# Fitting a Minibinder to a MerR Family Regulator

A surface that mixes aliphatic side chains with lysines and arginines poses a double problem: a binder must cover the nonpolar groups while leaving the charges paired or solvated. The target here, a MerR family transcriptional regulator from Bacteroidota, presents such a surface to a helical minibinder of 92 residues.

Target sequence: MIKASELTKLYYSIGEVAEMFDVNTSLIRFWEKEFPSIKPKKNNKGNRLFSPKSVLELQNIYQLVKVDGHTLEGAKKALKSGEVILTQPELNKEELIGRLEGIREKLRALR

Starting binder: SRLKLLDRAEYLITRAIDEVKNDPNISLEDTLTYIIFAEEGVKIIEENLPDSLKRQRELAAEFDELAKDDKSEIAKIFKEFMETLVKVVALQ

This is the structural model for those sequences.
């Protein structure tokens, strides 16, 4: 499971994402095609760039398919219906507020 | 002035904190993404390199594209924050 505190980059390469989940990049490409909500940006060379939101969406798919044992269609249904509660480690208001407080301190230091 | 712009940026972060606290329907995933953009924006100011203004403008444009369909108050706050940071860099 990827912790929200570890998501610090604007974009992740497909290799970085595959490493996070310990899967082949071919599986990441397959999930991108099967789950329309995953919309990586492509750079000038055509390489995929995944936002933190996209990484968290991929984590939801990983949880449903690889951990919970859903079929691909079962995972699509579960995400669509909202009936399955998906947890994101450390992604909560306290973590977000803490990071915002860090930004505010840095702005003060720039005075 | 640069100090007034930094004061505005700090105020916008305070508003973002209040919005996270008070909006029960806030998207945590979107907000995390916006925070990461804001962190990078501050880093560009701290680095103060010859290409910082170009980088700051590109970052703000990328934020606008990423958040273009998000009409939430938190998205509006970060949009103004990113625009304010462009102005800060332009004065340094």
């Amino acid at each position: 499971m990827i912790k929200a505190s570890e998501l610090t980059k604007l974009y992740y390469s497909i290799g970085e994402v595959a490493e996070m989940f310990d899967v082949n990049t071919s599986l990441i490409r397959f999930w991108e095609k099967e789950f329309p909500s995953i919309k990586p940006k492509k750079n000038n060379k055509g390489n995929r760039l995944f936002s933190p939101k996209s990484v968290l969406e991929l984590q939801n798919i990983y949880q449903l398919v690889k951990v919970d044992g859903h079929t691909l269609e079962g995972a699509k249904k579960a995400l669509k219906s909202g009936e399955v509660i998906l947890t994101q480690p450390e992604l909560n208001k306290e973590e977000l507020i803490g990071r915002l407080e860090g930004i505010r301190e840095k702005l003060r230091a720039l005075r | 002035s640069r100090l007034k712009l930094l004061d505005r940026a700090e105020y916008l972060i305070t508003r973002a904190i209040d919005e996270v606290k008070n909006d029960p329907n806030i998207s945590l995933e979107d907000t995390l993404t916006y925070i990461i953009f804001a962190e990078e924006g501050v880093k560009i100011i701290e680095e103060n390199l010859p290409d910082s203004l170009k980088r700051q403008r590109e970052l703000a444009a990328e934020f606008d594209e990423l958040a273009k369909d998000d009409k939430s108050e938190i998205a509006k706050i970060f949009k103004e924050f990113m625009e304010t940071l462009v102005k800060v860099v332009a004065l340094q």

All structures and outcomes are computed rather than measured, with each swap judged by how a predictive model rates the interface.

Initially, binder helix 1 follows the target's C-terminal helix from Lys93 toward Arg111. Helix 2 touches that helix too, and reaches a second patch around target Leu10 and Lys53. Each candidate carries two swaps and is compared with the incumbent, the best design so far.

## Helix 2 and the edges of the interface

The first candidate changes arginine 2 to tyrosine and glutamate 29 to leucine, and is a comparable predicted binder. Tyr2 gives up a hydrogen bond to the backbone of target Leu110. Leu29 keeps the contacts with target Leu56 and Leu91 and adds Lys53. Neither swap is retained.

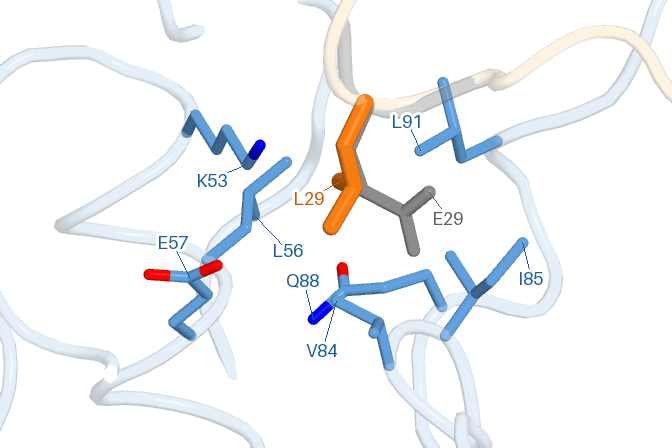
Glutamate 29 to leucine near target Lys53, Leu56 and Leu91, with the old side chain gray, the new one orange and target residues blue. Each close-up shows one of several predicted models, with close polar atoms joined by dashes; the discussion ignores those that don't recur across predictions.

Pairing arginine 2 to tyrosine with threonine 33 to aspartate also leaves predicted binding about level. Asp33 preserves threonine's hydrogen bond to the backbone of target Lys53 and adds one to target Ser51, while the bond from binder position 2 is again lost.

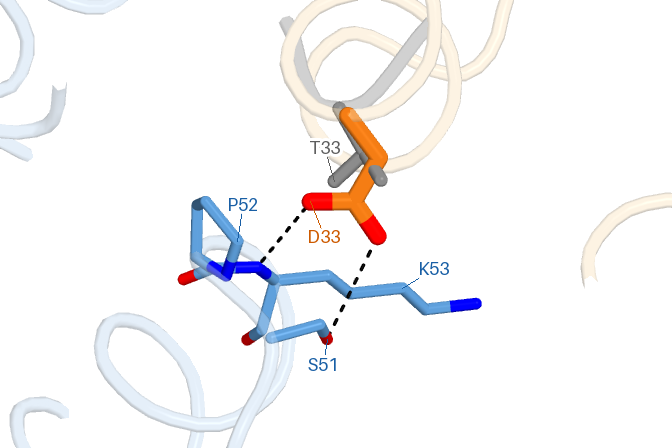
Threonine 33 to aspartate beside target Ser51, Pro52 and Lys53.

Swapping leucine 3 to glutamine and leucine 28 to histidine gives an equivalent predicted binder. Gln3 still lies against target Arg111. His28 retains target Leu91, Asn92 and Leu96 as neighbours and hydrogen bonds to the Leu91 backbone, without evident benefit.

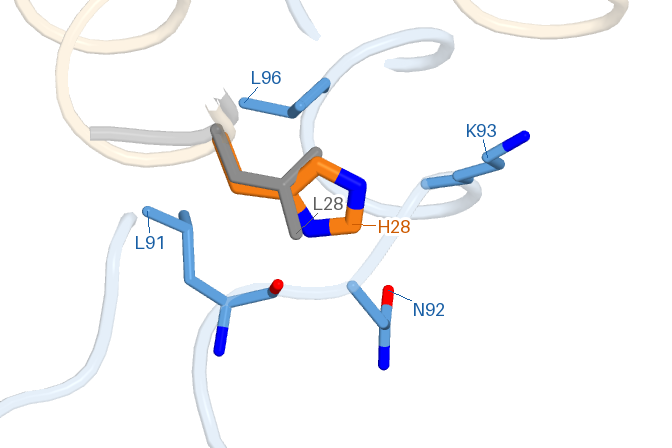
Leucine 28 to histidine among target Leu91, Asn92 and Leu96.

With aspartate 30 to glutamate and leucine 32 to isoleucine, the prediction hardly moves. The longer acid preserves the salt bridge to target Lys53. Ile32 stays on target Leu96 but trades Leu7 and Leu91 for Arg99, apparently an even exchange.

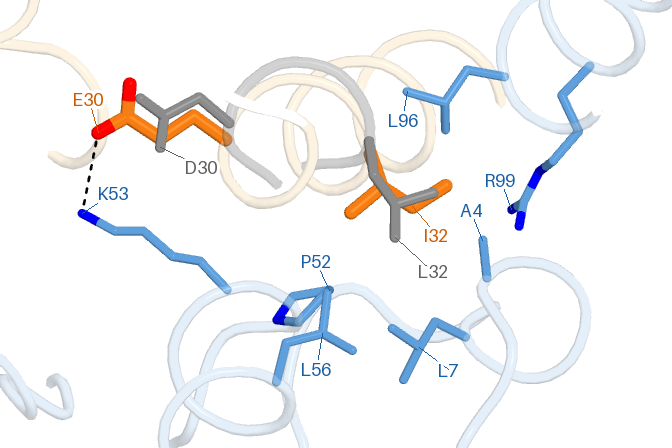
Leucine 32 to isoleucine and aspartate 30 to glutamate, with target Lys53, Leu96 and Arg99.

Changing glutamate 39 to tyrosine and glutamate 62 to methionine yields a similar predicted binder. Salt bridges to target Arg99 and Lys41 disappear, but Tyr39 rests on target Ile103 and Lys106, and Met62, in helix 3, on target Tyr11. A new bridge from binder Glu46 to target Lys106 may compensate.

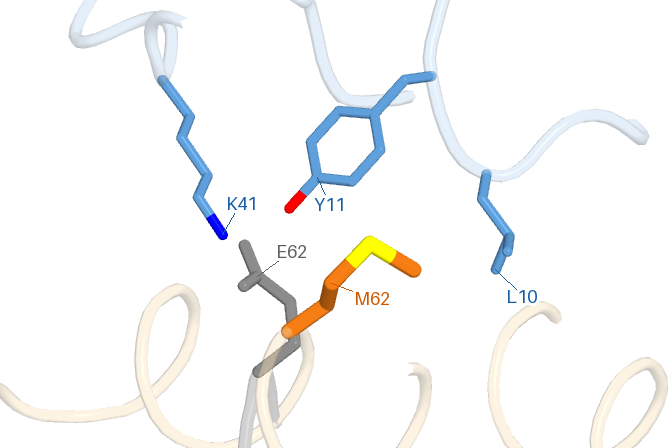
Glutamate 62 to methionine near target Leu10, Tyr11 and Lys41.

The candidate with glutamate 29 to tyrosine and glutamate 40 to isoleucine is neither a better nor a poorer predicted binder. Tyr29 extends to target Lys53, Glu57 and Gln88 and hydrogen bonds to Asn60, while Ile40 remains on target Leu10. Despite these extra contacts, the starting design is still the incumbent.

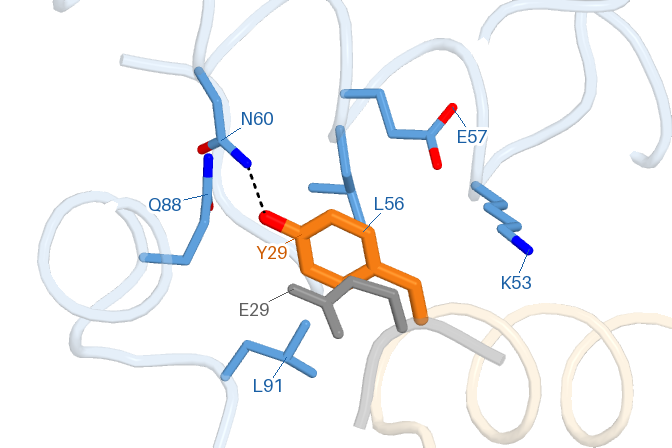
Glutamate 29 to tyrosine among target Lys53, Glu57, Asn60 and Gln88.

Combining glutamate 29 to leucine with threonine 33 to aspartate produces a better predicted binder. Leu29 adds target Lys53 and Ile85 to its neighbours Leu56 and Leu91. Asp33 hydrogen bonds to target Ser51 and the Lys53 backbone at the start of a helix, where a carboxylate is generally well suited. Neither swap helped alongside Tyr2, so either they work together or Tyr2 masked a benefit. Both pass into the new incumbent.

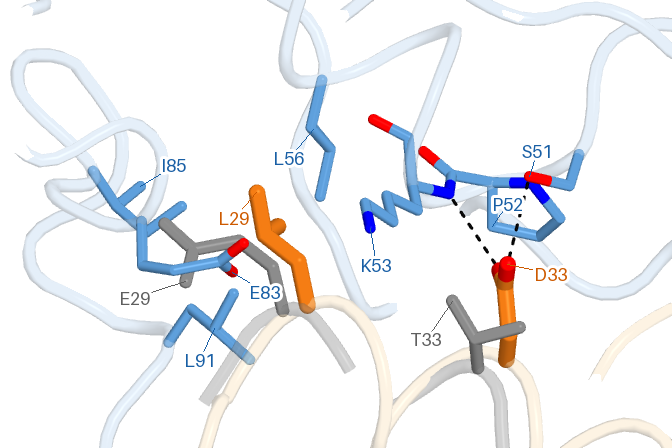
Glutamate 29 to leucine and threonine 33 to aspartate, with target Ser51, Lys53, Leu56 and Ile85.

## Helix 1 and the patch around target Lys53

Swapping leucine 6 to tryptophan and proline 24 to arginine gives a predicted binder on a par with this incumbent. The indole spreads from target Leu110 to Leu107 and Arg111, but binder Arg2, Leu3 and Ala9 lose contacts with those same residues, perhaps cancelling the gain. Arg24, like proline, only grazes target Lys93.

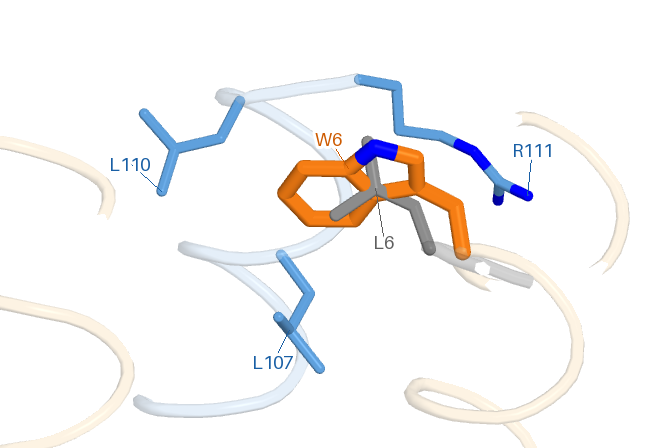
Leucine 6 to tryptophan beside target Leu107, Leu110 and Arg111.

Lysine 21 to tyrosine with aspartate 33 to isoleucine makes a poorer predicted binder. Tyr21 touches target Ile97 as lysine did. Ile33 still meets target Lys53, but its side chain cannot hydrogen bond to that backbone or to Ser51, which is the likelier cause.

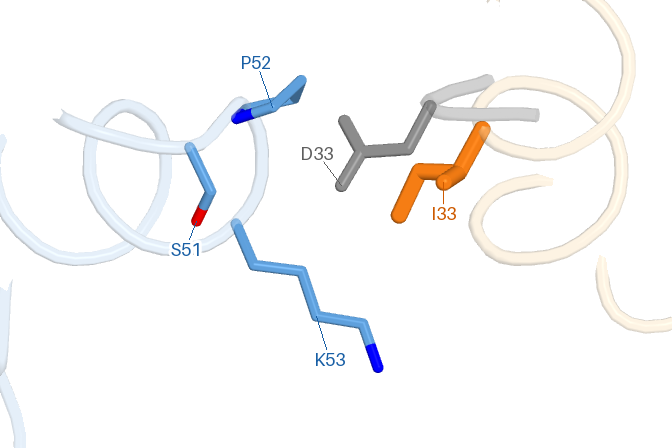
Aspartate 33 to isoleucine beside target Ser51, Pro52 and Lys53.

The next candidate, leucine 29 to aspartate with aspartate 30 to lysine, is also a poorer predicted binder. Leucine's nonpolar contacts and the salt bridge to target Lys53 both vanish, and Lys30 finds no stable partner. Binder Asp29 and Asp33 pair with target Lys66 instead, suggesting that helix 2 has lost its original seat.

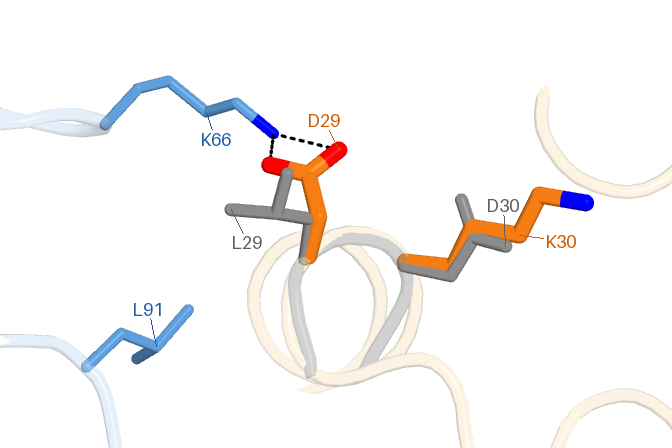
Leucine 29 to aspartate and aspartate 30 to lysine, with target Lys66 and Leu91 and the old binder overlaid on the new pose.

Changing isoleucine 17 to valine and lysine 21 to glutamate leaves predicted binding essentially unchanged. The smaller valine releases target Glu101 but keeps Ile97 and Leu100. Binder position 21 touches target Ile97 with either charge, so its aliphatic stem may be enough.

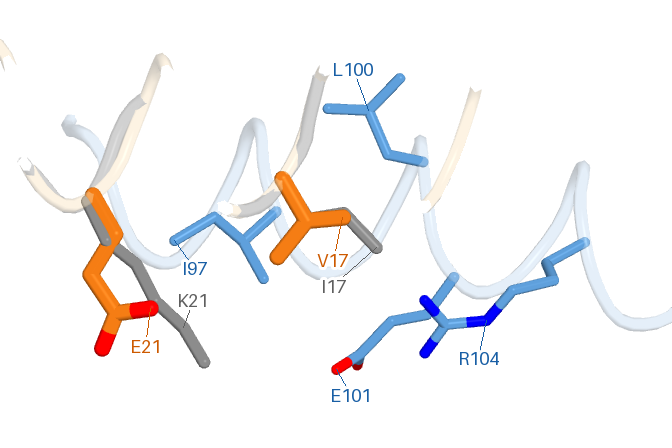
Isoleucine 17 to valine and lysine 21 to glutamate near target Ile97, Leu100 and Glu101.

Glutamate 10 to phenylalanine, together with leucine 29 to aspartate, gives a much poorer predicted binder. Phe10 stays against target Arg104 and Arg108 but forfeits the salt bridge to the latter. Asp29 retains only target Lys53, and binder Asp33 loses its bond to target Ser51. Both lost charge pairing and lost nonpolar contact could contribute.

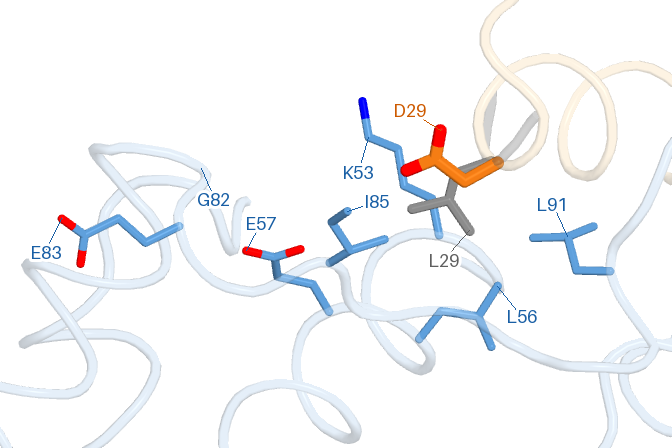
Leucine 29 to aspartate, with target Lys53, Leu56, Ile85 and Leu91.

The candidate carrying isoleucine 13 to phenylalanine and proline 24 to methionine is a better predicted binder and becomes the incumbent. Phe13 meets the same target residues as isoleucine, Leu100, Ile103 and Arg104, and its broader ring may cover them more fully. Met24 scarcely reaches target Lys93, but binder Lys21 gains a backbone hydrogen bond to that residue, so removing proline may help the loop adjust. The two contributions cannot be separated.

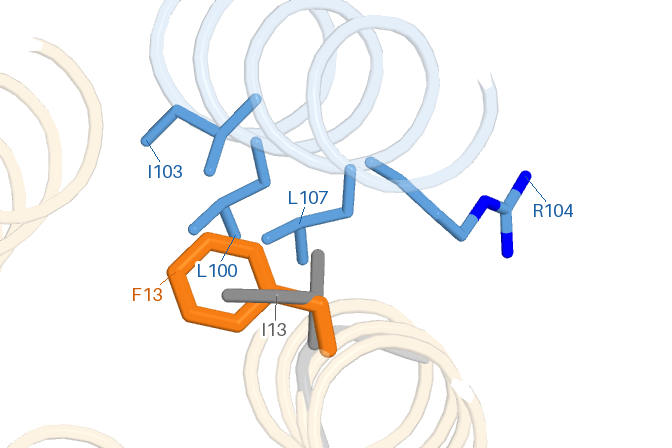
Isoleucine 13 to phenylalanine among target Leu100, Ile103, Arg104 and Leu107.

## The start of helix 2 and the target's C-terminal helix

Swapping leucine 28 to arginine and leucine 29 to glutamine results in a far poorer predicted binder. In the incumbent, both leucines make backbone hydrogen bonds with target Glu83, and Leu28 also lies against target Ile85. These contacts go, as do the backbone bonds from binder Val20 and Asp23 to target Lys93. Polar side chains here seem to unsettle the neighbouring loop as well.

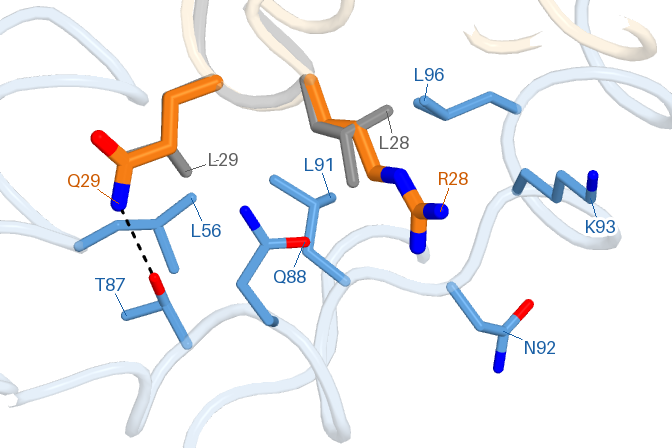
Leucine 28 to arginine and leucine 29 to glutamine near target Leu56, Leu91, Lys93 and Leu96.

Isoleucine 35 to tyrosine with leucine 66 to phenylalanine likewise makes a much poorer predicted binder. Tyr35 keeps target Arg99 and Leu100 but leaves Leu96 for Ile103. Phe66 gains target Tyr11 and Ser51, while binder Phe37 loses its contact with Tyr11. Either new ring may crowd an already occupied surface.

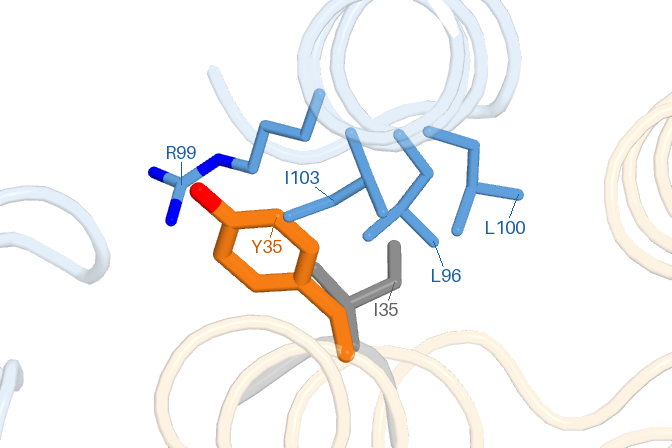
Isoleucine 35 to tyrosine among target Leu96, Arg99, Leu100 and Ile103.

Returning phenylalanine 13 to isoleucine while changing threonine 14 to asparagine yields a poorer predicted binder. Ile13 has the same target neighbours as the ring, and Asn14 preserves the hydrogen bond to target Arg104, so these contacts explain little. The result fits a preference for Phe13 without isolating it.

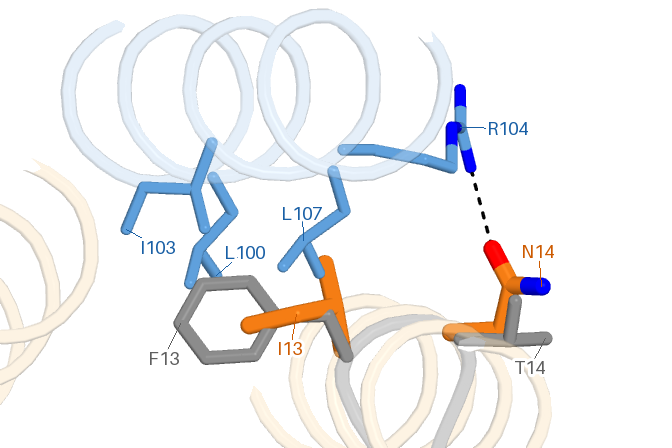
Phenylalanine 13 to isoleucine and threonine 14 to asparagine, with target Leu100, Ile103 and Arg104.

With leucine 29 to tyrosine and glutamate 62 to arginine, the candidate is a far poorer predicted binder. Tyr29 again hydrogen bonds to target Asn60, but the backbone bond with target Glu83 is lost. Arg62 rests on target Tyr11 and cannot form glutamate's bridge to Lys41. Tyr29 and loss of that bridge were each tolerated in the starting design, so the cost may lie in giving up leucine or in adding positive charge.

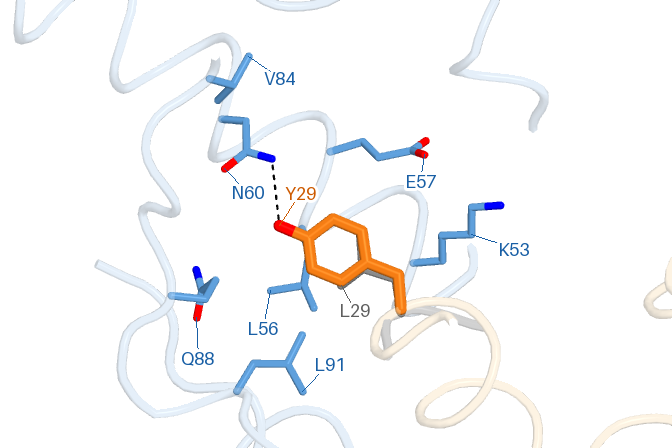
Leucine 29 to tyrosine among target Lys53, Leu56, Asn60 and Leu91.

Phenylalanine 13 to isoleucine, now with leucine 29 to arginine, gives a poorer predicted binder. Ile13 keeps the same partners, but Arg29 leaves target Lys53, Leu56 and Glu83 and only brushes Tyr62, Lys66 and Leu91. The binder shifts and its Asp30 loses contact with target Lys53, possibly because arginine is unwelcome beside that lysine.

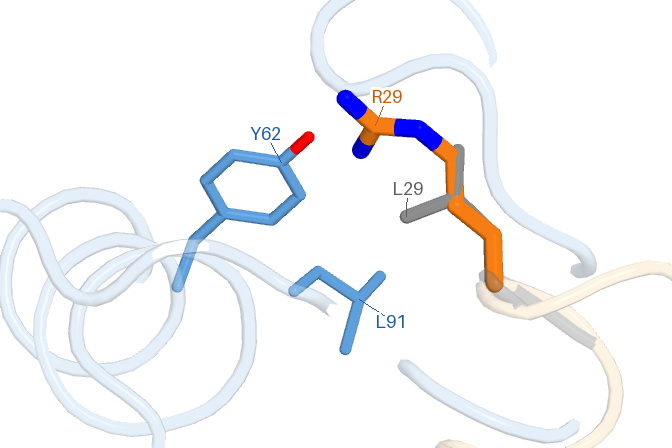
Leucine 29 to arginine, with target Tyr62 and Leu91 and the old binder overlaid on the new pose.

Changing alanine 16 to tryptophan and isoleucine 45 to tryptophan produces a poorer predicted binder. Trp16 settles on target Leu100, which alanine hardly reached, and Trp45 extends from target Leu110 to Leu107. However, binder Leu3, Leu6 and Ala9 lose contacts near the target's C-terminus, suggesting that the added bulk displaces the beginning of helix 1.

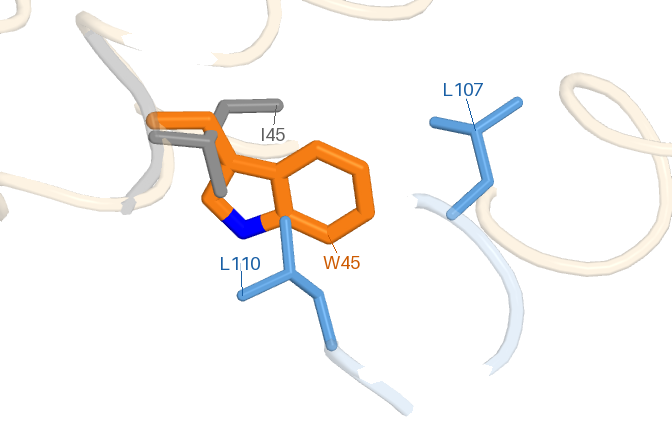
Isoleucine 45 to tryptophan beside target Leu107 and Leu110.

## The whole interface

The best design overall carries isoleucine 13 to phenylalanine, proline 24 to methionine, glutamate 29 to leucine and threonine 33 to aspartate. It is a far better predicted binder than the starting design, and its interface is modelled with confidence.

Final binder: SRLKLLDRAEYLFTRAIDEVKNDMNISLLDTLDYIIFAEEGVKIIEENLPDSLKRQRELAAEFDELAKDDKSEIAKIFKEFMETLVKVVALQ

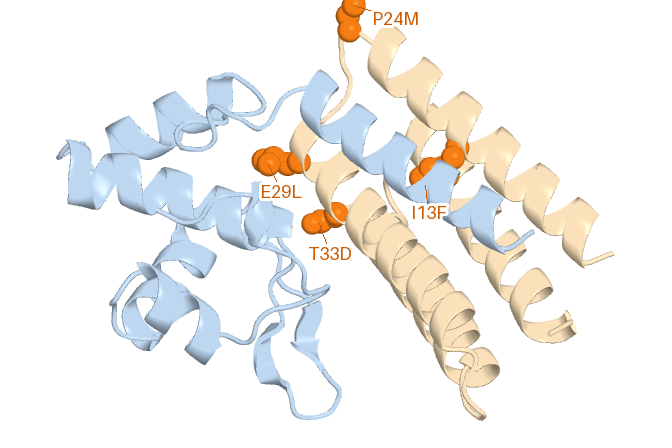
The final complex, with the target pale blue, the binder pale orange and side chains that differ from the start as orange spheres.

Because the swaps come in pairs, preferences at single positions remain inferences. Along the target's C-terminal helix, the predictions favor a nonpolar binder face, with Phe13 over target Leu100 and Ile103, and aliphatic Leu28 and Ile35 against target Leu96. Binder Asp7, Glu10 and Glu39 border this face and pair with target arginines.

At the second patch, they favor leucine at binder position 29 together with a hydrogen-bonding aspartate at 33, and either acid at 30 to meet target Lys53. They disfavor designs that replace the leucines at 28 and 29 with polar or charged residues, make position 33 nonpolar, put positive charge at 30 or 62, or introduce large rings at 35 and 66 or at 16 and 45. Extra contacts alone bring no reliable predicted gain, particularly when they displace existing ones.